# Side-chain swaps in a nanobody against an archaeal Death-on-curing protein

The starting design was a nanobody (VHH) set against a largely helical face of a Death-on-curing family protein from Archaea. All structures and binding effects here were predicted by models, not measured.

Target: MVELTAKMIIEIHDTIIQRYGGLPGILCQGTIDYLVSMINDEPDHFKKAALALHLIALHPFNDGQKKTGFQLADNILRMNGLRLSTSKEKICGVLCKIAEYNCMLDEIERRLRENTLET

Starting nanobody: DVQLVESGGGLVQPGGSLRLSCAASGFTFSNYWMGWFRQAPGKEREFIGTILTRGSRFWYAVSEKGRFTISRDNSKNTLYLQMNSLRPEDTAVYYCAREAFVMDDDPEVYWGQGTLVTVSS

The two are predicted to dock like this:
């Protein structure tokens, strides 16, 4: 099982901003530290990926929260022989629907399970 | 065309070391995260680790932490895997991978052909 660090999330975000644009910068380091703790404590990789999508919407960065969360979620799945099957256009639409707070975590997990492929 | 060519595999005794290389071409190597995976006979492909574009951070499988070291040389378009304290359980085909960015137009993972590592007396 992979051990996530705050620095890894920040480097993912840096890559997202450099690759796709947006305003760089961290708004809240404590939110990033919280995300790390929650994801590392979760043993199930689909639930880890769902947490990545859900909790990154807590807006720890200036821009790129959703893309950062989605990239992290895909990386978590990929480490377990899976990856997201959604096209770029569907990914953008799904990000808007999935990354809503708390009351949708089970739904995020369900959508992830339904939209993965073996690699 | 994206090409990833692994080399450096071979037969090694338990406790030994090997360094694997992956020569990359057909894309801007420095813009991509790169990874190592392996597949033992009759087993599923197993994640070893990922190295980010700047090379200062690794994301290792917990079971491989401390024995394996991933590095990259962006000036040579080459990814490396240093394997130490090798065990018979490390016998596998080792694969270099170009990681996908899911928001890209072409979000595919690209794999090399692999290089065989055999750890045996």
């Amino acid at each position: 099982m992979v051990e996530l660090t705050a620095k890894m999330i920040i480097e993912i975000h840096d890559t997202i901003i450099q690759r796709y644009g947006g305003l760089p910068g961290i708004l809240c380091q404590g939110t990033i530290d919280y995300l790390v703790s929650m994801i590392n404590d979760e043993p199930d990789h689909f639930k880890k990926a769902a947490l990545a999508l859900h909790l990154i919407a807590l807006h720890p960065f200036n821009d790129g929260q959703k893309k950062t969360g989605f990239q992290l979620a895909d990386n978590i799945l990929r480490m377990n022989g899976l990856r997201l099957s959604t096209s770029k256009e569907k990914i953008c639409g799904v990000l808007c629907k999935i990354a809503e707070y708390n009351c949708m975590l089970d739904e995020i997990e369900r959508r992830l399970r339904e939209n993965t492929l073996e690699t | 065309d994206v090409q990833l060519v692994e080399s450096g595999g071979g037969l090694v005794q338990p406790g030994g070391s090997l360094r694997l290389s992956c020569a990359a071409s057909g894309f801007t190597f420095s813009n991509y995260w790169m990874g190592w995976f392996r597949q033992a006979p009759g087993k599923e492909r197993e994640f070893i680790g990922t190295i980010l574009t700047r090379g200062s951070r690794f994301w290792y499988a917990v079971s491989e932490k401390g024995r394996f070291t991933i590095s990259r040389d962006n000036s040579k378009n080459t990814l490396y895997l240093q394997m130490n304290s090798l065990r018979p359980e490390d016998t596998a085909v080792y694969y270099c991978a170009r990681e996908a960015f899911v928001m890209d137009d072409d979000p595919e993972v690209y794999w090399g052909q692999g290089t065989l590592v055999t750890v045996s007396s």

With each chain numbered sequentially, binder W59 in CDR2 lay on a hydrophobic patch including target L4, M8, I12, L72 and M79. CDR1 met target T15 and R19, while CDR3 reached across target Y20, K67, F70 and Q71. Each variant was built on the best design so far, called the parent.

## R57K/F58V/E99D/V102M

Binder R57 and E99 formed salt bridges with target E11 and R78, F58 grazed target M8, and V102 rested on target F70, Q71 and D74. Computationally, this variant bound less well than the parent. It had no reliable pose, so contacts could not explain the loss.

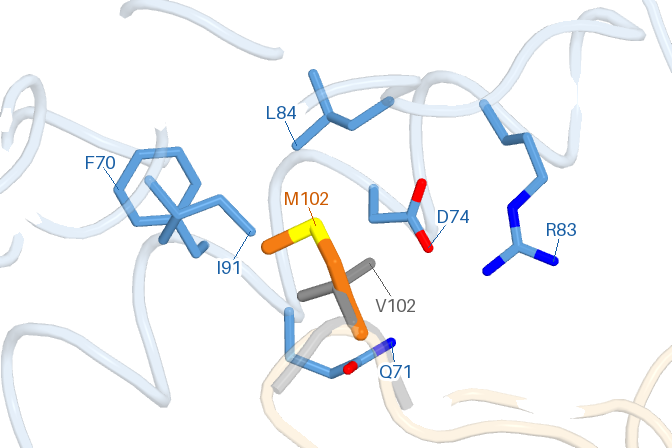
V102M near target F70, Q71 and D74, with the old side chain gray, the new one orange and target residues blue. In every panel, a dashed line is a polar contact in that particular model; the text follows the consensus of the predictions, so the two can differ.

## F101Y

In CDR3, F101 lay against target T15 and R19. The swap left predicted binding about where it was. Tyrosine kept both contacts, suggesting that its hydroxyl was tolerated but added little, and the parent was retained.

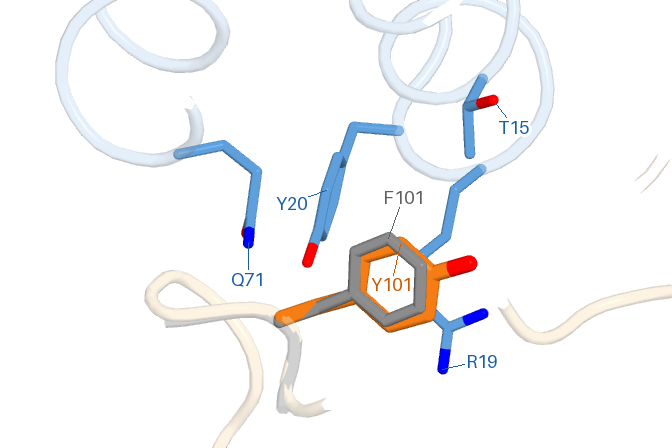
F101Y beside target T15, R19, Y20 and Q71.

## A100G/F101L/M103G/D105P

The A100 backbone hydrogen-bonded to target Q71, F101 touched target T15 and R19, M103 met target Y20, K67 and I91, and D105 paired with target K88. Incorporating these swaps sharply reduced predicted affinity. No dependable pose emerged; two glycines and a proline may have disturbed the shape of CDR3.

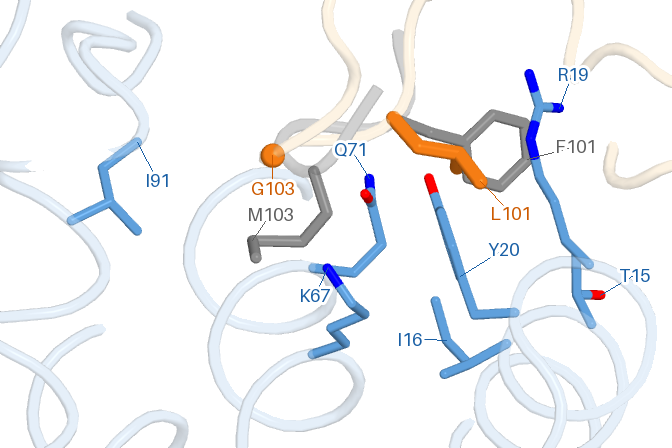
F101L and M103G among target T15, R19, Y20, K67 and I91.

## F101R

Arginine replaced the ring lying on target T15 and R19. In the model, this variant bound far less well than the parent. Its placement was uncertain, but a positive charge near target R19 was plausibly a poor substitute for aromatic packing.

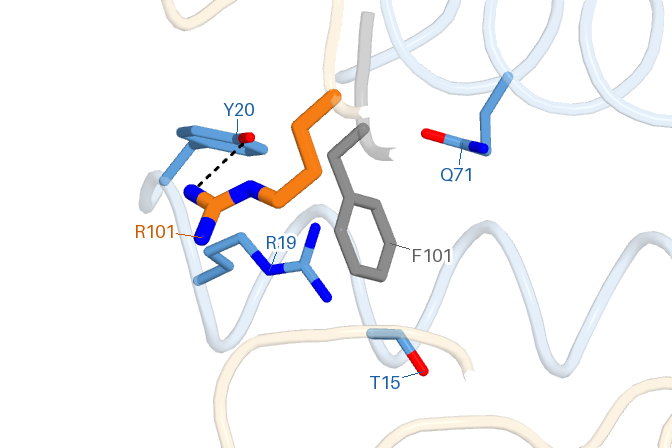
F101R with target T15, R19, Y20 and Q71.

## S56G/F101W/V102T/M103E

Binder S56 hydrogen-bonded to target E11, while F101, V102 and M103 covered a surface including target T15, F70 and I91. Together the swaps shifted computed binding strongly for the worse. The pose was unresolved, though making two nonpolar loop residues polar may have contributed.

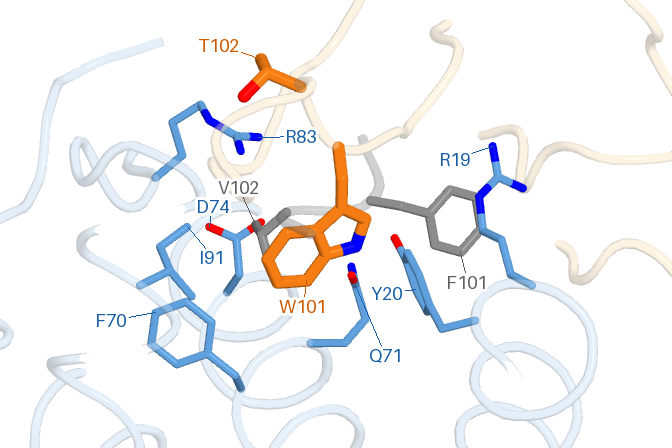
F101W and V102T near target R19, Y20 and F70, with the variant laid onto the parent's pose.

## R57V

In CDR2, R57 lay against target E11 and formed a salt bridge with it. Incorporating valine raised predicted affinity, and this variant became the parent. V57 packed against target K7, M8 and E11, so a compact nonpolar group apparently suited this helix better than the ion pair. Elsewhere, binder V62 gained a backbone hydrogen bond to target M79, while A100 lost its bond to target Q71.

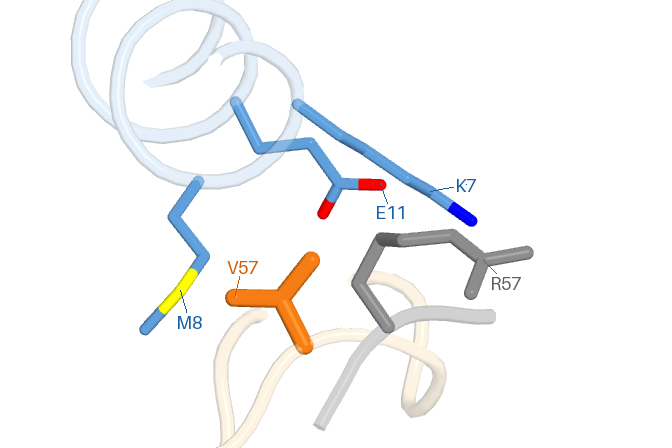
R57V beside target K7, M8 and E11.

## L52V/M103Q/D105T/V109D

Binder L52 touched target E11, M103 lay on target K67, F70 and I91, D105 paired with target K88, and V109 had no lasting partner. Computationally, the variant bound better than the parent, and all four swaps were carried forward.

V52 still met target E11, Q103 only brushed target Y20 and K67, and neither T105 nor D109 held a contact. Framework E44 gained a salt bridge to target R83, but the contacts did not clearly explain the improvement.

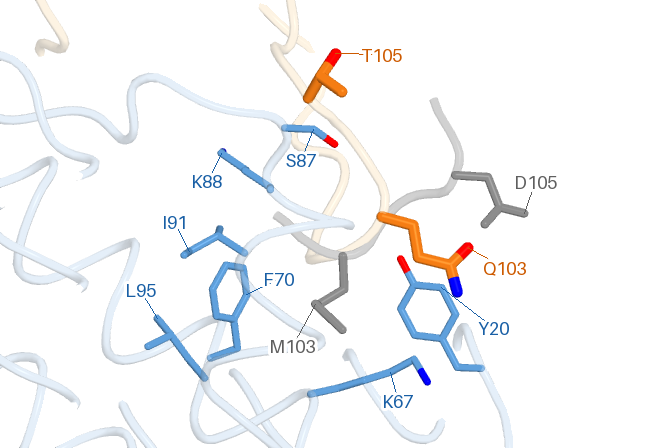
M103Q and D105T near target K67, F70, K88 and I91.

## V52L

This swap restored leucine at a CDR2 position facing target E11. Placed in the parent, it greatly weakened predicted binding. Leucine still touched E11, but the pose moved, and binder E44 and R54 lost their salt bridges to target R83 and E11. The larger side chain probably fitted this parent's arrangement poorly.

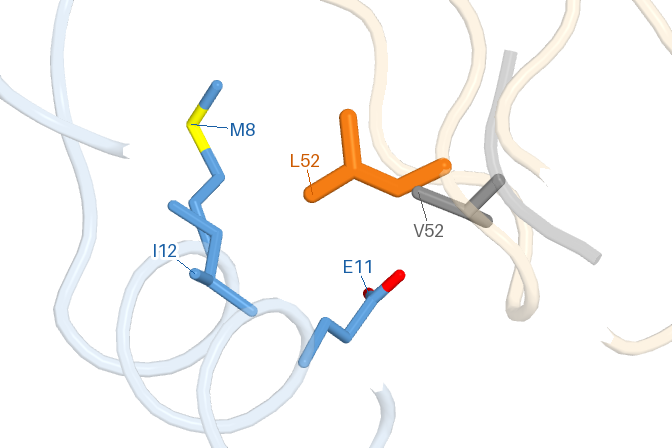
V52L beside target M8, E11 and I12.

## W33Y/Q103M

In CDR1, W33 lay on target E11, I12 and T15 and hydrogen-bonded to the last, while Q103 skimmed target Y20 and K67. Incorporating the pair boosted predicted affinity, making this the new parent.

Y33 hydrogen-bonded to target E11 and stayed against T15. The restored M103 packed against target K67, F70 and I91, with a backbone hydrogen bond to K67. Binder T105 and P107 also picked up target Y20 and T86. Either the new polar bonds or the recovered nonpolar packing could have accounted for the gain.

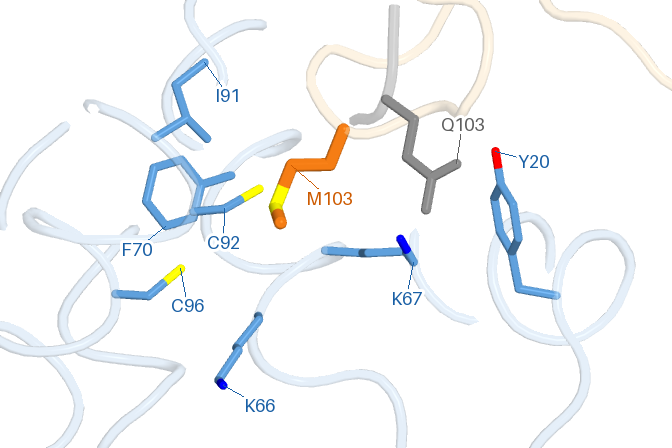
Q103M among target Y20, K67, F70 and I91.

## V52I/E99T/V102L/D104E

Binder V52 touched target E11, V102 met target F70, D74 and L84, and E99 and D104 paired with target R78 and R19. The modelled variant bound much less well than the parent. It could not be placed reliably; a lost charge and added bulk were both possible causes.

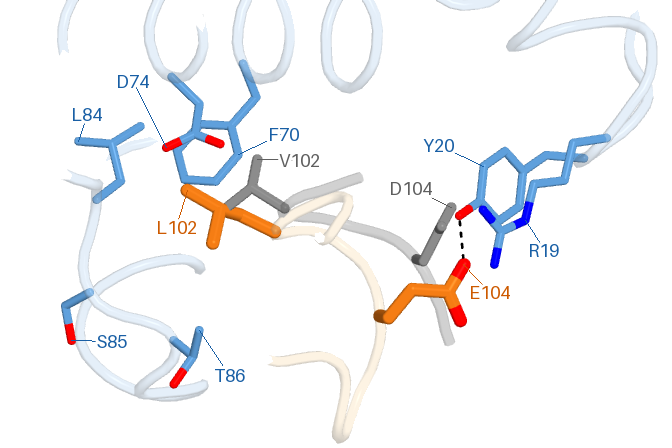
V102L and D104E near target R19, Y20, F70 and L84.

## F101L/M103L

In this parent, F101 rested on target T15, I16 and Q71, and M103 on target K67, F70 and I91. The two leucines shifted predicted binding steeply downward. L103 kept methionine's packing partners without its backbone hydrogen bond, while L101 traded target T15 and I16 for R19. Nonpolar character alone was apparently insufficient at one or both positions.

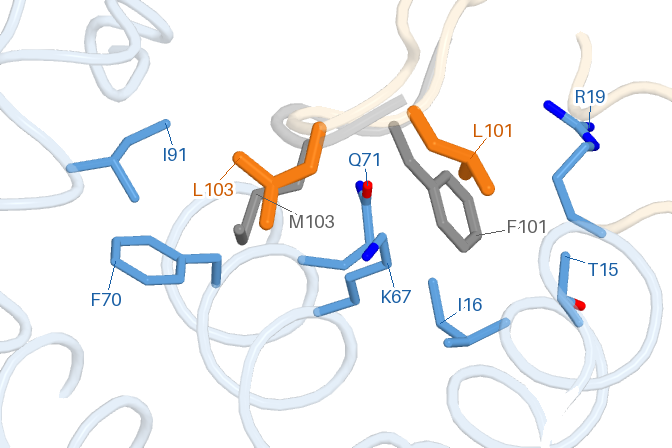
F101L and M103L with target T15, I16, R19, K67 and F70.

## R54Y/F101I/V102I/D109G

Binder R54 and D109 formed salt bridges with target E11 and R83, while F101 and V102 covered residues including target I16 and F70. Incorporating the swaps greatly reduced expected affinity. With no trustworthy pose, the loss of charges could not be separated from altered packing.

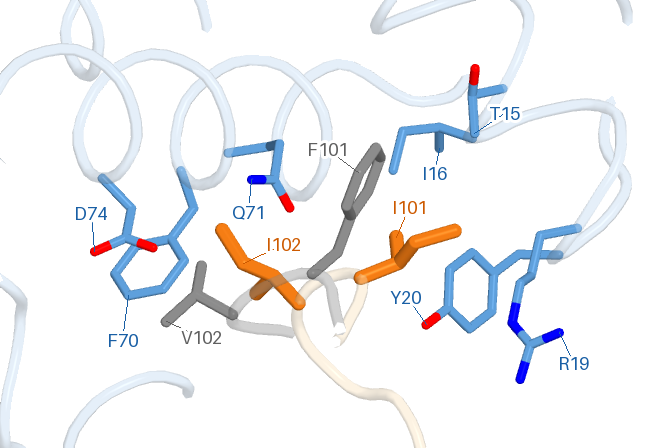
F101I and V102I near target T15, I16, F70 and Q71.

## F101L/P107D

Binder F101 lay on target T15, I16 and Q71, and P107 on target loop residue T86. Computationally, this variant bound far less favorably than the parent. L101 touched target R19, Y20 and Q71, and D107 formed a salt bridge with R19. The new ion pair seemingly did not make up for the lost packing.

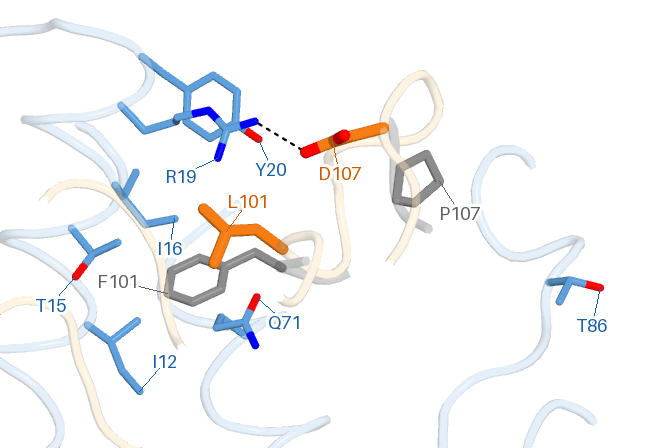
F101L and P107D with target T15, I16, R19 and T86.

## R54G/P107D

Binder R54 paired with target E11, and P107 touched target T86. These swaps left modelled binding roughly unchanged, and the parent stayed. G54 held no contact, D107 merely grazed target K88, and binder D104 lost its salt bridge to target R19. This tolerance pointed toward F101L as the preceding variant's problem, although that swap was never tested alone.

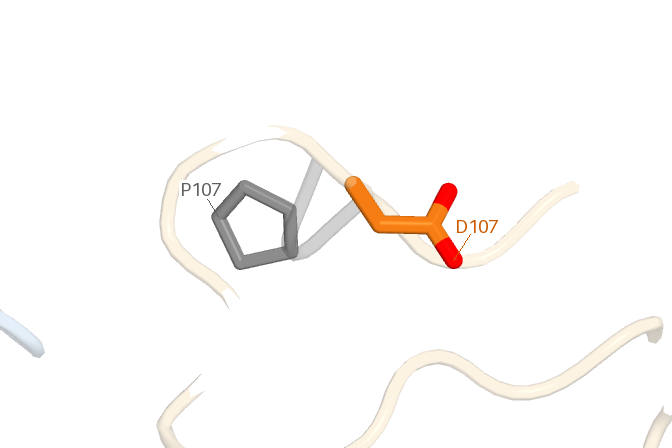
P107D with the parent laid onto the new pose and no target residue near enough to draw.

## Y32A/R54L/S56I/D109S

Binder Y32 and S56 lightly touched target R19 and K7, while R54 and D109 paired with target E11 and R83. Incorporating the four swaps cut predicted affinity severely. No credible pose was available to explain why.

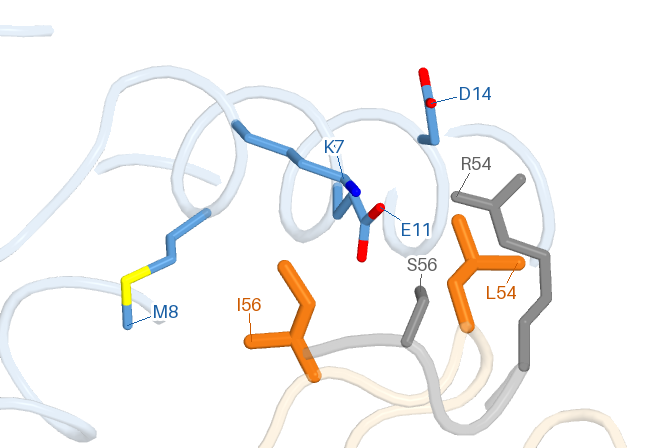
R54L and S56I near target K7, M8, E11 and D14.

## Y33S/T53K/T105I/P107L

Binder Y33 engaged target E11 and T15, which T53 only brushed. The T105 backbone bonded to target Y20, and P107 met target T86. The variant was computed to bind much worse than the parent. Its pose was uncertain, but serine was probably too short to replace tyrosine's contacts.

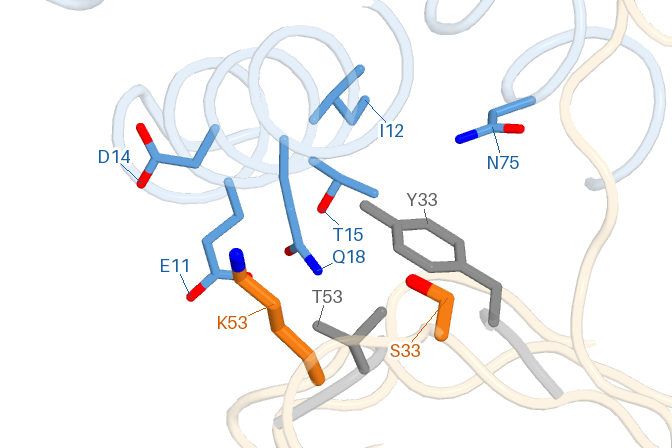
Y33S and T53K near target E11, I12, D14 and T15.

## Y33L/M103V/D104V/T105L

Binder Y33 bonded to target E11, M103 covered target K67, F70 and I91, D104 engaged target R19 and Y20, and the T105 backbone also bonded to Y20. The swaps moved predicted binding far in the unfavorable direction. No pose was secure, though removing the hydroxyl and carboxylate likely cost polar contacts.

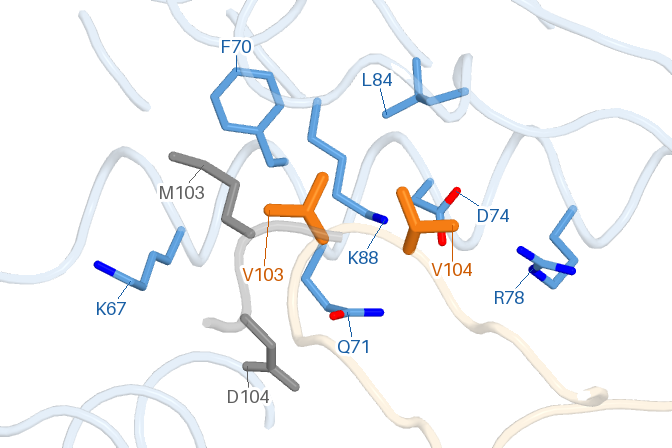
M103V and D104V with target K67, F70, Q71 and D74.

## V102T

Binder V102 sat against target F70, D74 and L84, its backbone hydrogen-bonded to target Q71. Incorporating threonine sharply lowered predicted affinity. T102 only skimmed target Y20 and F70, and framework packing on target M79 was lost too. Since threonine is about valine's size, polarity was the likely cause.

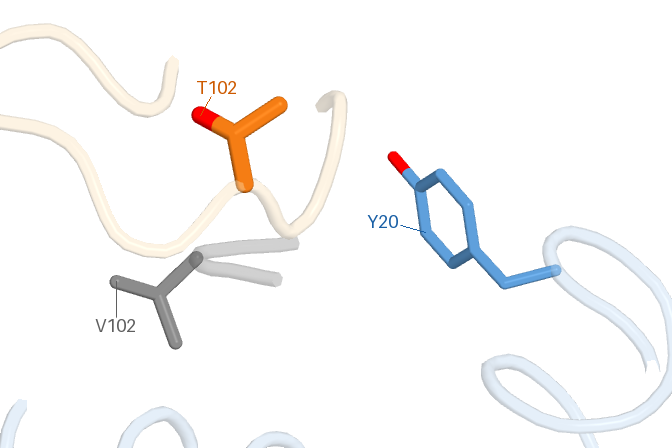
V102T near target Y20, with the parent laid onto the new pose.

## V102L

Leucine replaced the same valine facing target F70, D74 and L84. Computationally, the variant bound less well than the parent, though the loss was smaller than with threonine. L102 kept target F70, L84 and the bond to Q71, and exchanged D74 for T86 and I91. Binder T105 and P107 lost their contacts with target Y20 and T86, suggesting that the extra bulk displaced the neighboring loop residues.

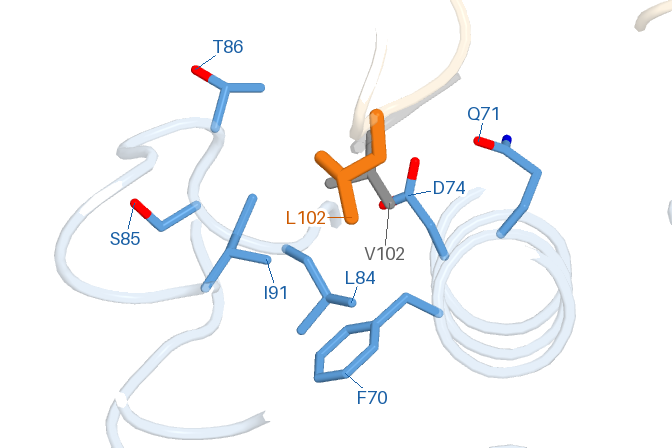
V102L among target F70, Q71, L84, T86 and I91.

## The final design

The best design carried W33Y/L52V/R57V/D105T/V109D, with methionine restored at position 103. It was predicted to bind far better than the start, and its interface was modelled with confidence.

Final nanobody: DVQLVESGGGLVQPGGSLRLSCAASGFTFSNYYMGWFRQAPGKEREFIGTIVTRGSVFWYAVSEKGRFTISRDNSKNTLYLQMNSLRPEDTAVYYCAREAFVMDTDPEDYWGQGTLVTVSS

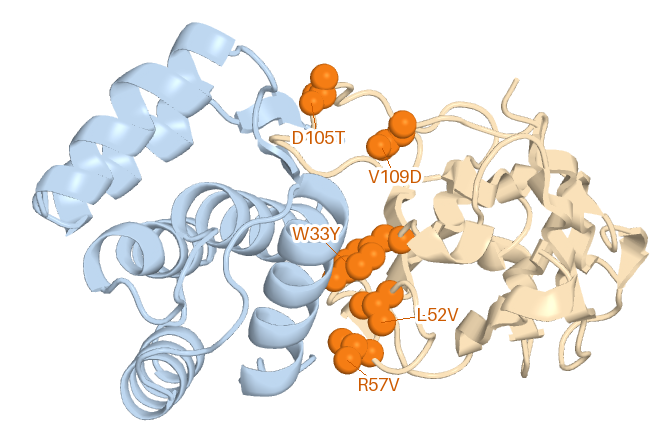
The final complex, with the target pale blue, the binder pale orange and side chains that differ from the start as orange spheres.

## What the target wants from a binder

The predictions favored a closely fitted nonpolar stretch in CDR3: phenylalanine at 101 over target T15 and I16, valine at 102 against target F70 and L84, and methionine at 103 reaching target K67 and I91. Tyrosine also served at 101 in the starting design. Along the helix bearing target E11, they favored compact valines at binder 52 and 57 and a hydrogen-bonding tyrosine at 33. Support for Y33 and M103 came only from combined swaps.

Binder W59, never varied, covered the hydrophobic patch around target M8 and M79. Acidic E99, D104 and D109 met target R78, R19 and R83, although their separate contributions were untested.

The predictions disfavored arginine at 101, polarity or extra bulk at 102, and a return to leucine at 52. Every combination that removed the ring at 101 also fared badly. Salt bridges were an unreliable guide, since predicted binding improved when binder 57 gave one up for nonpolar packing.